Target, an HPF/RaiA family ribosome-associated protein from Flavobacteriaceae: MNVRIEYIQMPVSESMNTKVRRKLDKLVKKFDSIVKAEVTFKQDNDPAGQGKSCAIEVHAPGARLYVRSYSDNFEKSLNESTRDLKRKLRKRKTAMQRHRGVTP

Starting nanobody (VHH): EVQLVESGGGVVQPGRSLRLSCAASGFEIDDYRMHWVRQAPGKGLEWIGNIYLSGSTSYNPSLKSLVTISRDDSTNTLYLQMNSLRAEDTAIYYCARDEETPFHDYMAYWGKGTLVTVSS

The site comprised a charged helical face of the target (Glu80 to Lys91) and neighbouring strands, including Tyr66 to Tyr70. CDR1 and CDR2 met mainly the helix, and CDR3 the strands. Numbering is sequential along each chain, and residues below are the binder's unless assigned to the target. All structures and outcomes were computed predictions, not measurements.

## Variant 1

With threonine in place of Asp30 and serine in place of Thr101, the nanobody scored far below the start. Asp30 had formed salt bridges with target Arg87 and Lys91, which neutral threonine cannot, and Thr101 a backbone hydrogen bond with target Arg68. No reliable complex was modelled, and the two effects were not separated.

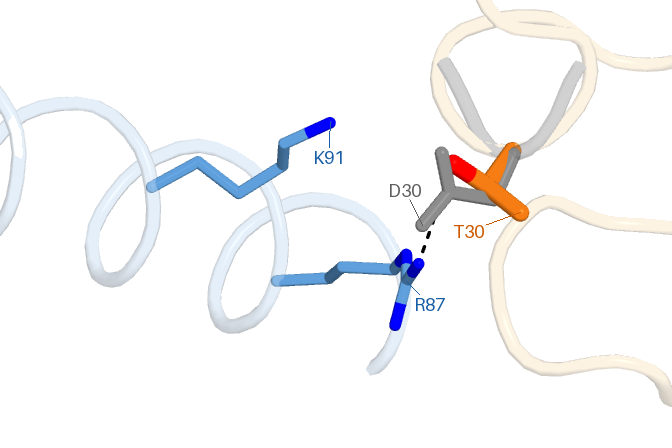
Threonine (new, orange) in place of Asp30 (old, gray), with target Arg87 and Lys91 (blue). The close-ups each come from a single predicted structure, whose polar contacts are dashed; a bond that most other predictions lack is treated as absent in the text.

## Variant 2

Alanine in place of Glu28, asparagine in place of Thr101 and tyrosine in place of Phe103 gave a far poorer predicted binder. Glu28 and Phe103 had only grazed the target, so suspicion fell on Thr101 and its backbone bond to target Arg68, although no dependable structure confirmed this.

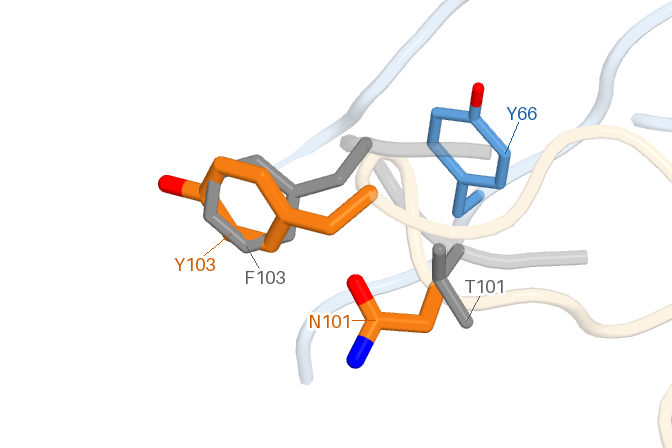
Asparagine in place of Thr101 and tyrosine in place of Phe103, with target Tyr66.

## Variant 3

Lysine in place of Pro102 left predicted binding essentially unchanged, and the start was retained. The CDR3 lysine preserved proline's packing against target Tyr66, adding backbone hydrogen bonds and salt bridges to target Glu38 and Glu57. Repulsion from nearby target Arg64 may have offset these gains.

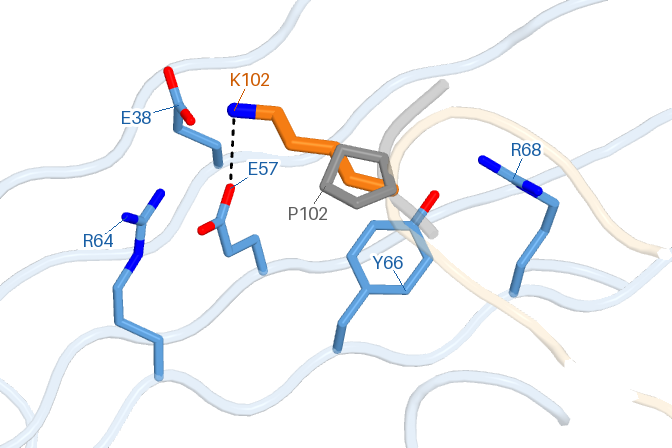
Lysine in place of Pro102, with target Glu38, Glu57, Arg64, Tyr66 and Arg68.

## Variant 4

With leucine in place of Asp30, the design was predicted to bind much more weakly, and its position on the target became uncertain. Leucine offers packing surface but cannot pair with target Arg87 and Lys91, so this lone substitution suggested that the negative charge mattered.

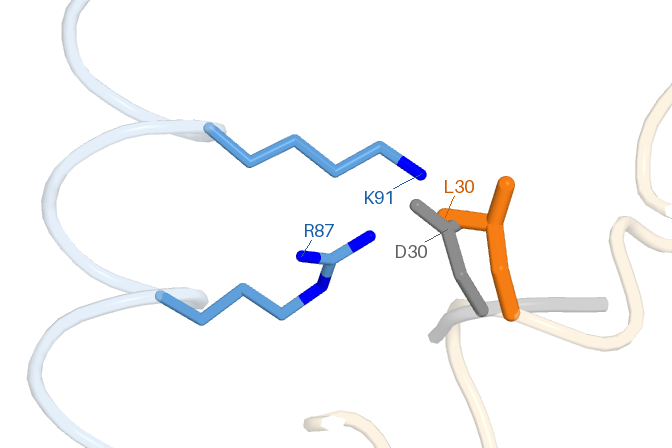
Leucine in place of Asp30, with target Arg87 and Lys91.

## Variant 5

Valine in place of Leu53 and arginine in place of Ser54 had a strongly negative predicted effect, with no credible binding mode. In CDR2, Leu53 had rested against target Asp84 and Lys88, while Ser54 hydrogen-bonded to target Glu80. Valine may have reached less far, and arginine may have crowded and repelled target Arg83.

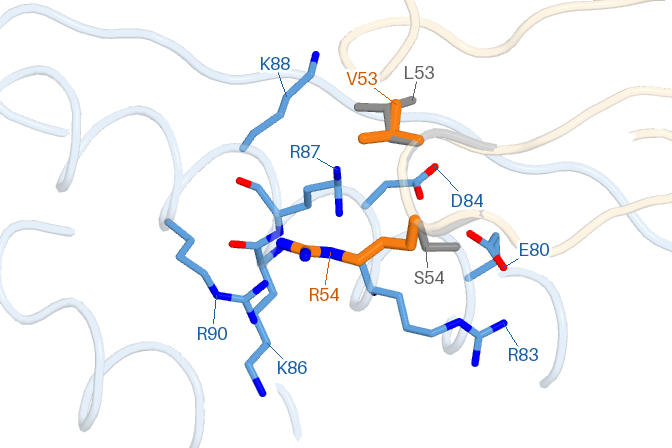
Valine in place of Leu53 and arginine in place of Ser54, overlaid on the earlier pose, with target Glu80, Arg83, Asp84 and Lys88.

## Variant 6

A variant with methionine in place of both Tyr52 and Pro102 scored far below the start and could not be placed reliably. Tyr52 had lain against target Ser69, Glu80 and Asp84 and hydrogen-bonded to the backbone of target Tyr70. Methionine lacks both ring and hydroxyl, though removing proline beside target Tyr66 may also have contributed.

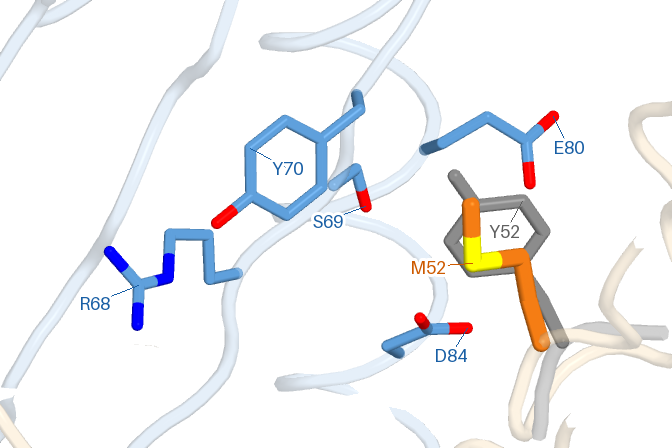
Methionine in place of Tyr52, with target Ser69, Tyr70, Glu80 and Asp84.

## Variant 7

Tryptophan in place of Arg33 was expected to make a much weaker binder. This CDR1 arginine had contacted target Tyr70 and hydrogen-bonded to the backbone of target Arg68. A rigid indole probably could not reproduce that reach, but no trustworthy complex was available for comparison.

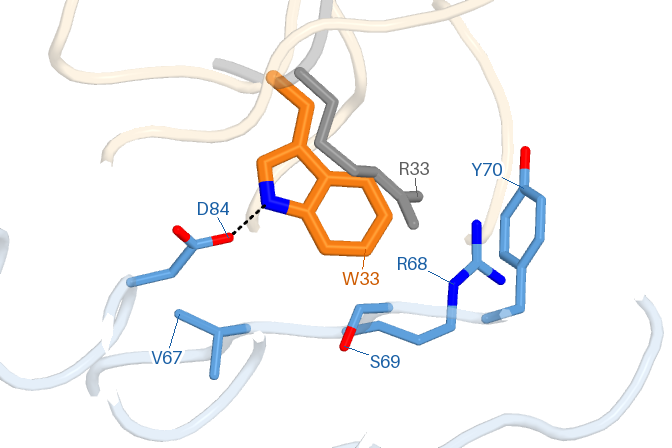
Tryptophan in place of Arg33, with target Arg68, Ser69 and Tyr70.

## Variant 8

Combining valine in place of Leu53 with serine in place of Asp105 gave a poorer predicted binder of uncertain orientation. Asp105 had made a salt bridge to target Arg68 and a hydrogen bond to target Tyr70. Either its loss or reduced packing between residue 53 and the target helix could have been responsible.

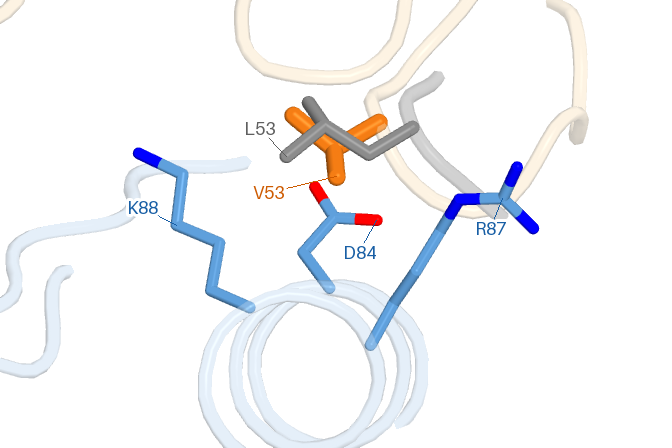
Valine in place of Leu53, with target Asp84, Arg87 and Lys88.

## Variant 9

With glutamine in place of Tyr52, glycine in place of Pro102 and asparagine in place of His104, binding was predicted to be far weaker, and no convincing complex emerged. His104 had scarcely met target Arg68. Likelier causes were loss of the ring spanning the target's helix and strand, or a CDR3 loosened by glycine.

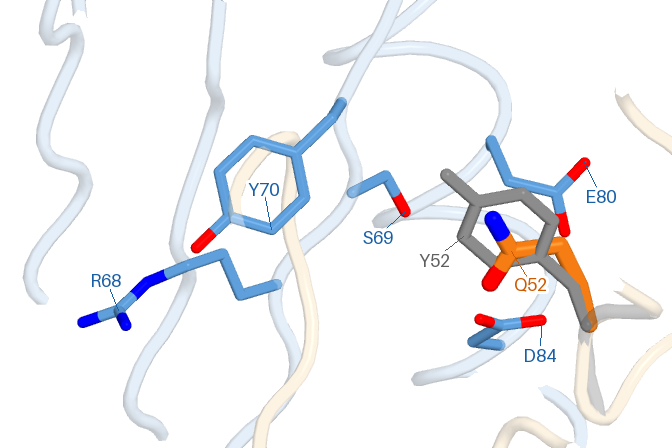
Glutamine in place of Tyr52, overlaid on the earlier pose, with target Ser69, Tyr70, Glu80 and Asp84.

## Variant 10

Asparagine in place of both Ser58 and Thr101 scored far below the start, still the best design so far. Ser58 had only brushed target Gln50. Every variant replacing Thr101 lacked a dependable binding mode, hinting that branched threonine shaped the backbone facing target Arg68, although it was never changed alone.

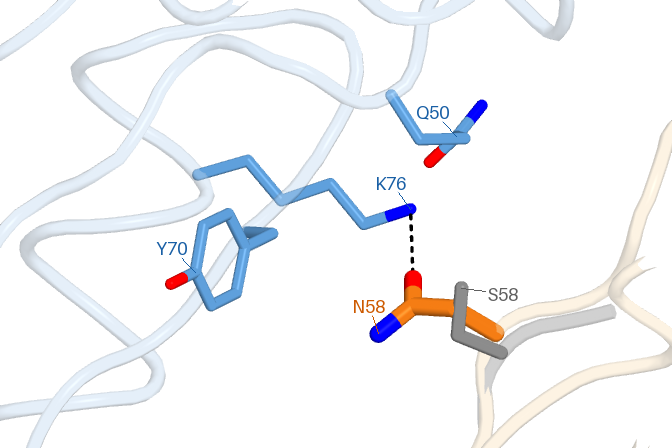
Asparagine in place of Ser58, with target Gln50, Tyr70 and Lys76.

## Variant 11

Serine in place of both Asp98 and Asp105 scored above the start, giving a new best design so far. Residue 98 had no persistent target contact before or after, and Ser105 only skimmed target Arg68 and Tyr70. Target Arg68 instead gained a salt bridge with Glu100 and a backbone hydrogen bond with His104, while Ser54 lost its packing against target Arg83. Removing two charges may have let CDR3 settle differently.

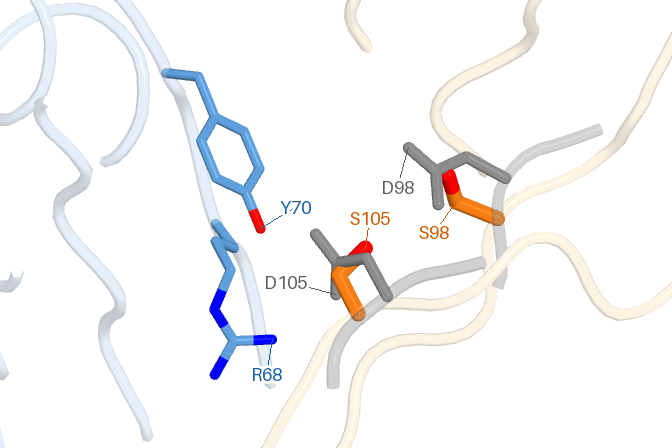
Serine in place of Asp98 and Asp105, with target Arg68 and Tyr70.

## Variant 12

On this background, lysine in place of Pro102 had a positive predicted effect and was kept. Packing against target Tyr66 gave way to salt bridges with target Glu6 and Glu38 and a backbone hydrogen bond to target Arg68. Phe103 also gained a backbone bond to target Lys42. Unlike in variant 3, the lysine avoided target Arg64, possibly explaining the difference.

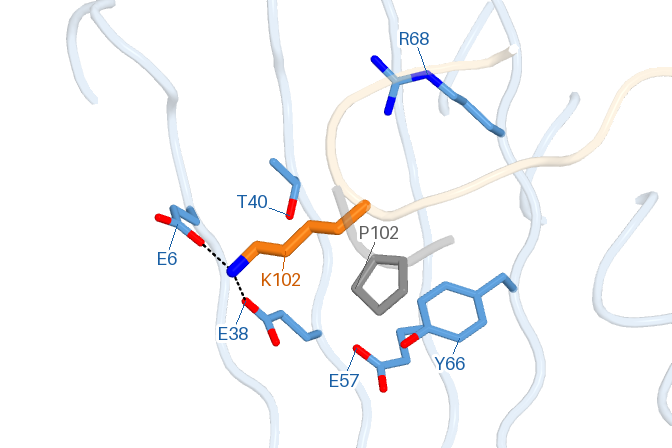
Lysine in place of Pro102, with target Glu6, Glu38, Tyr66 and Arg68.

## Variant 13

Lysine in place of Asp31 and isoleucine in place of Ser56 produced a far poorer predicted binder than variant 12. A salt bridge to target Lys91 and a hydrogen bond to target Glu80 were lost. The nanobody sat differently, with Ile56 against target Gln50 and Lys31 lacking a stable partner, perhaps through charge repulsion.

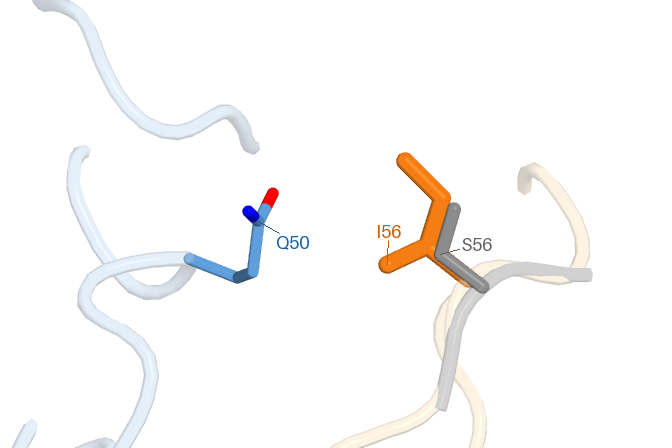
Isoleucine in place of Ser56, with target Gln50 and the old binder overlaid on the new pose.

## Variant 14

With methionine in place of Arg33, aspartate in place of Leu53 and leucine in place of Lys102, the design was expected to be a much weaker binder. Its placement was unresolved, but each substitution had a plausible cost. Methionine altered the contact with target Tyr70, aspartate brought like charge toward target Asp84, and leucine could not pair with target Glu6 or Glu38.

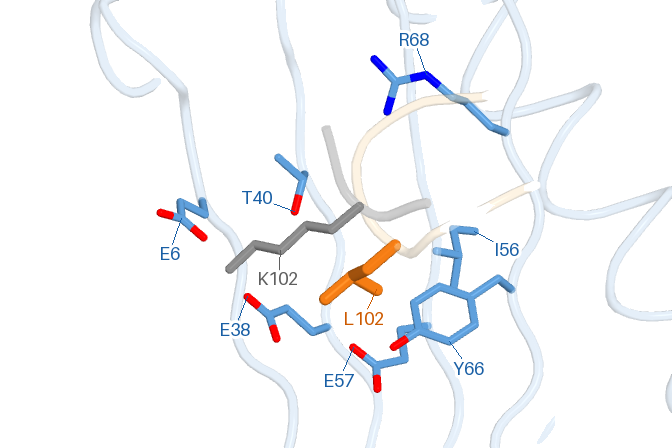
Leucine in place of Lys102, overlaid on the earlier pose, with target Glu6, Glu38 and Arg68.

## Variant 15

A design with alanine in place of Glu28, threonine in place of Asp31 and tyrosine in place of Phe103 was predicted to bind more tightly than variant 12 and was carried forward. Two salt bridges to target Lys91 disappeared, but Thr31 packed against that lysine and made a backbone hydrogen bond to target Lys88. Tyr103 retained contacts with target Ile8 and Lys42, lost a backbone bond to target Arg68 and reached target Thr40. Added packing may have outweighed the losses, though no substitution was isolated.

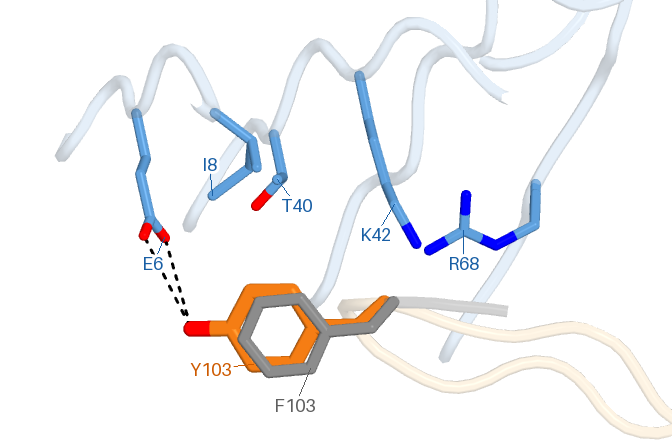
Tyrosine in place of Phe103, with target Ile8, Thr40, Lys42 and Arg68.

## Variant 16

Tryptophan in place of Tyr32, leucine in place of Tyr52 and aspartate in place of Tyr103 scored far below the best design so far, with no reliable complex. Tyr32 had made only marginal contact with target Lys88. Losing two well-packed rings at 52 and 103 seemed the likelier cause, although tryptophan's bulk could not be excluded.

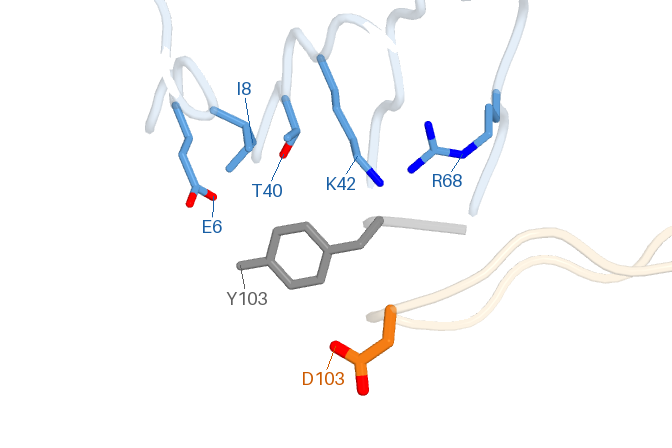
Aspartate in place of Tyr103, overlaid on the earlier pose, with target Ile8, Thr40 and Lys42.

## Final design and target preferences

Variant 15 was the best overall and was predicted to bind far more tightly than the start. It carried Ala28, Thr31, Ser98, Lys102, Tyr103 and Ser105.

Final sequence: EVQLVESGGGVVQPGRSLRLSCAASGFAIDTYRMHWVRQAPGKGLEWIGNIYLSGSTSYNPSLKSLVTISRDDSTNTLYLQMNSLRAEDTAIYYCARSEETKYHSYMAYWGKGTLVTVSS

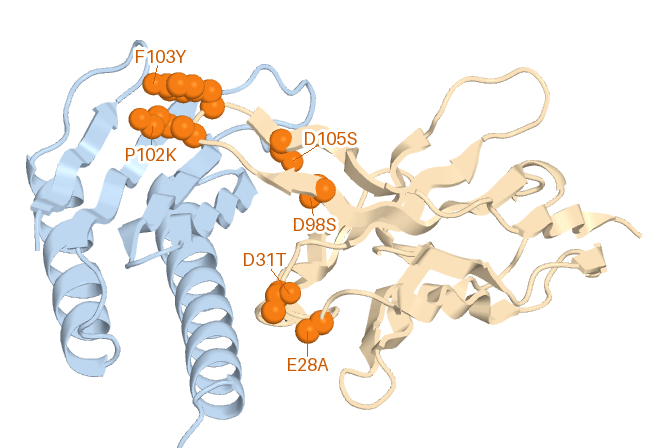
The final complex, with the target pale blue, the binder pale orange and side chains differing from the start as orange spheres.

Along the helix, the predictions favored aspartate at binder position 30, facing target Arg87 and Lys91. They also favored the aromatic Tyr52, the hydrophobic Leu53 and small hydroxyl side chains at 54 and 56 beside target Glu80, although these were changed only in combination. Along the strands, they favored Arg33 and Thr101 at target Arg68, an aromatic residue at 103 against target Ile8, and Lys102 near target Glu38 once positions 98 and 105 were serine.

The predictions disfavored leucine at 30, tryptophan at 33, and combinations that replaced Tyr52, Leu53 or Thr101. Salt bridges were not equally valuable, since those at 28, 31 and 105 were given up in better predicted binders, whereas both variants lacking Asp30 scored far below the start.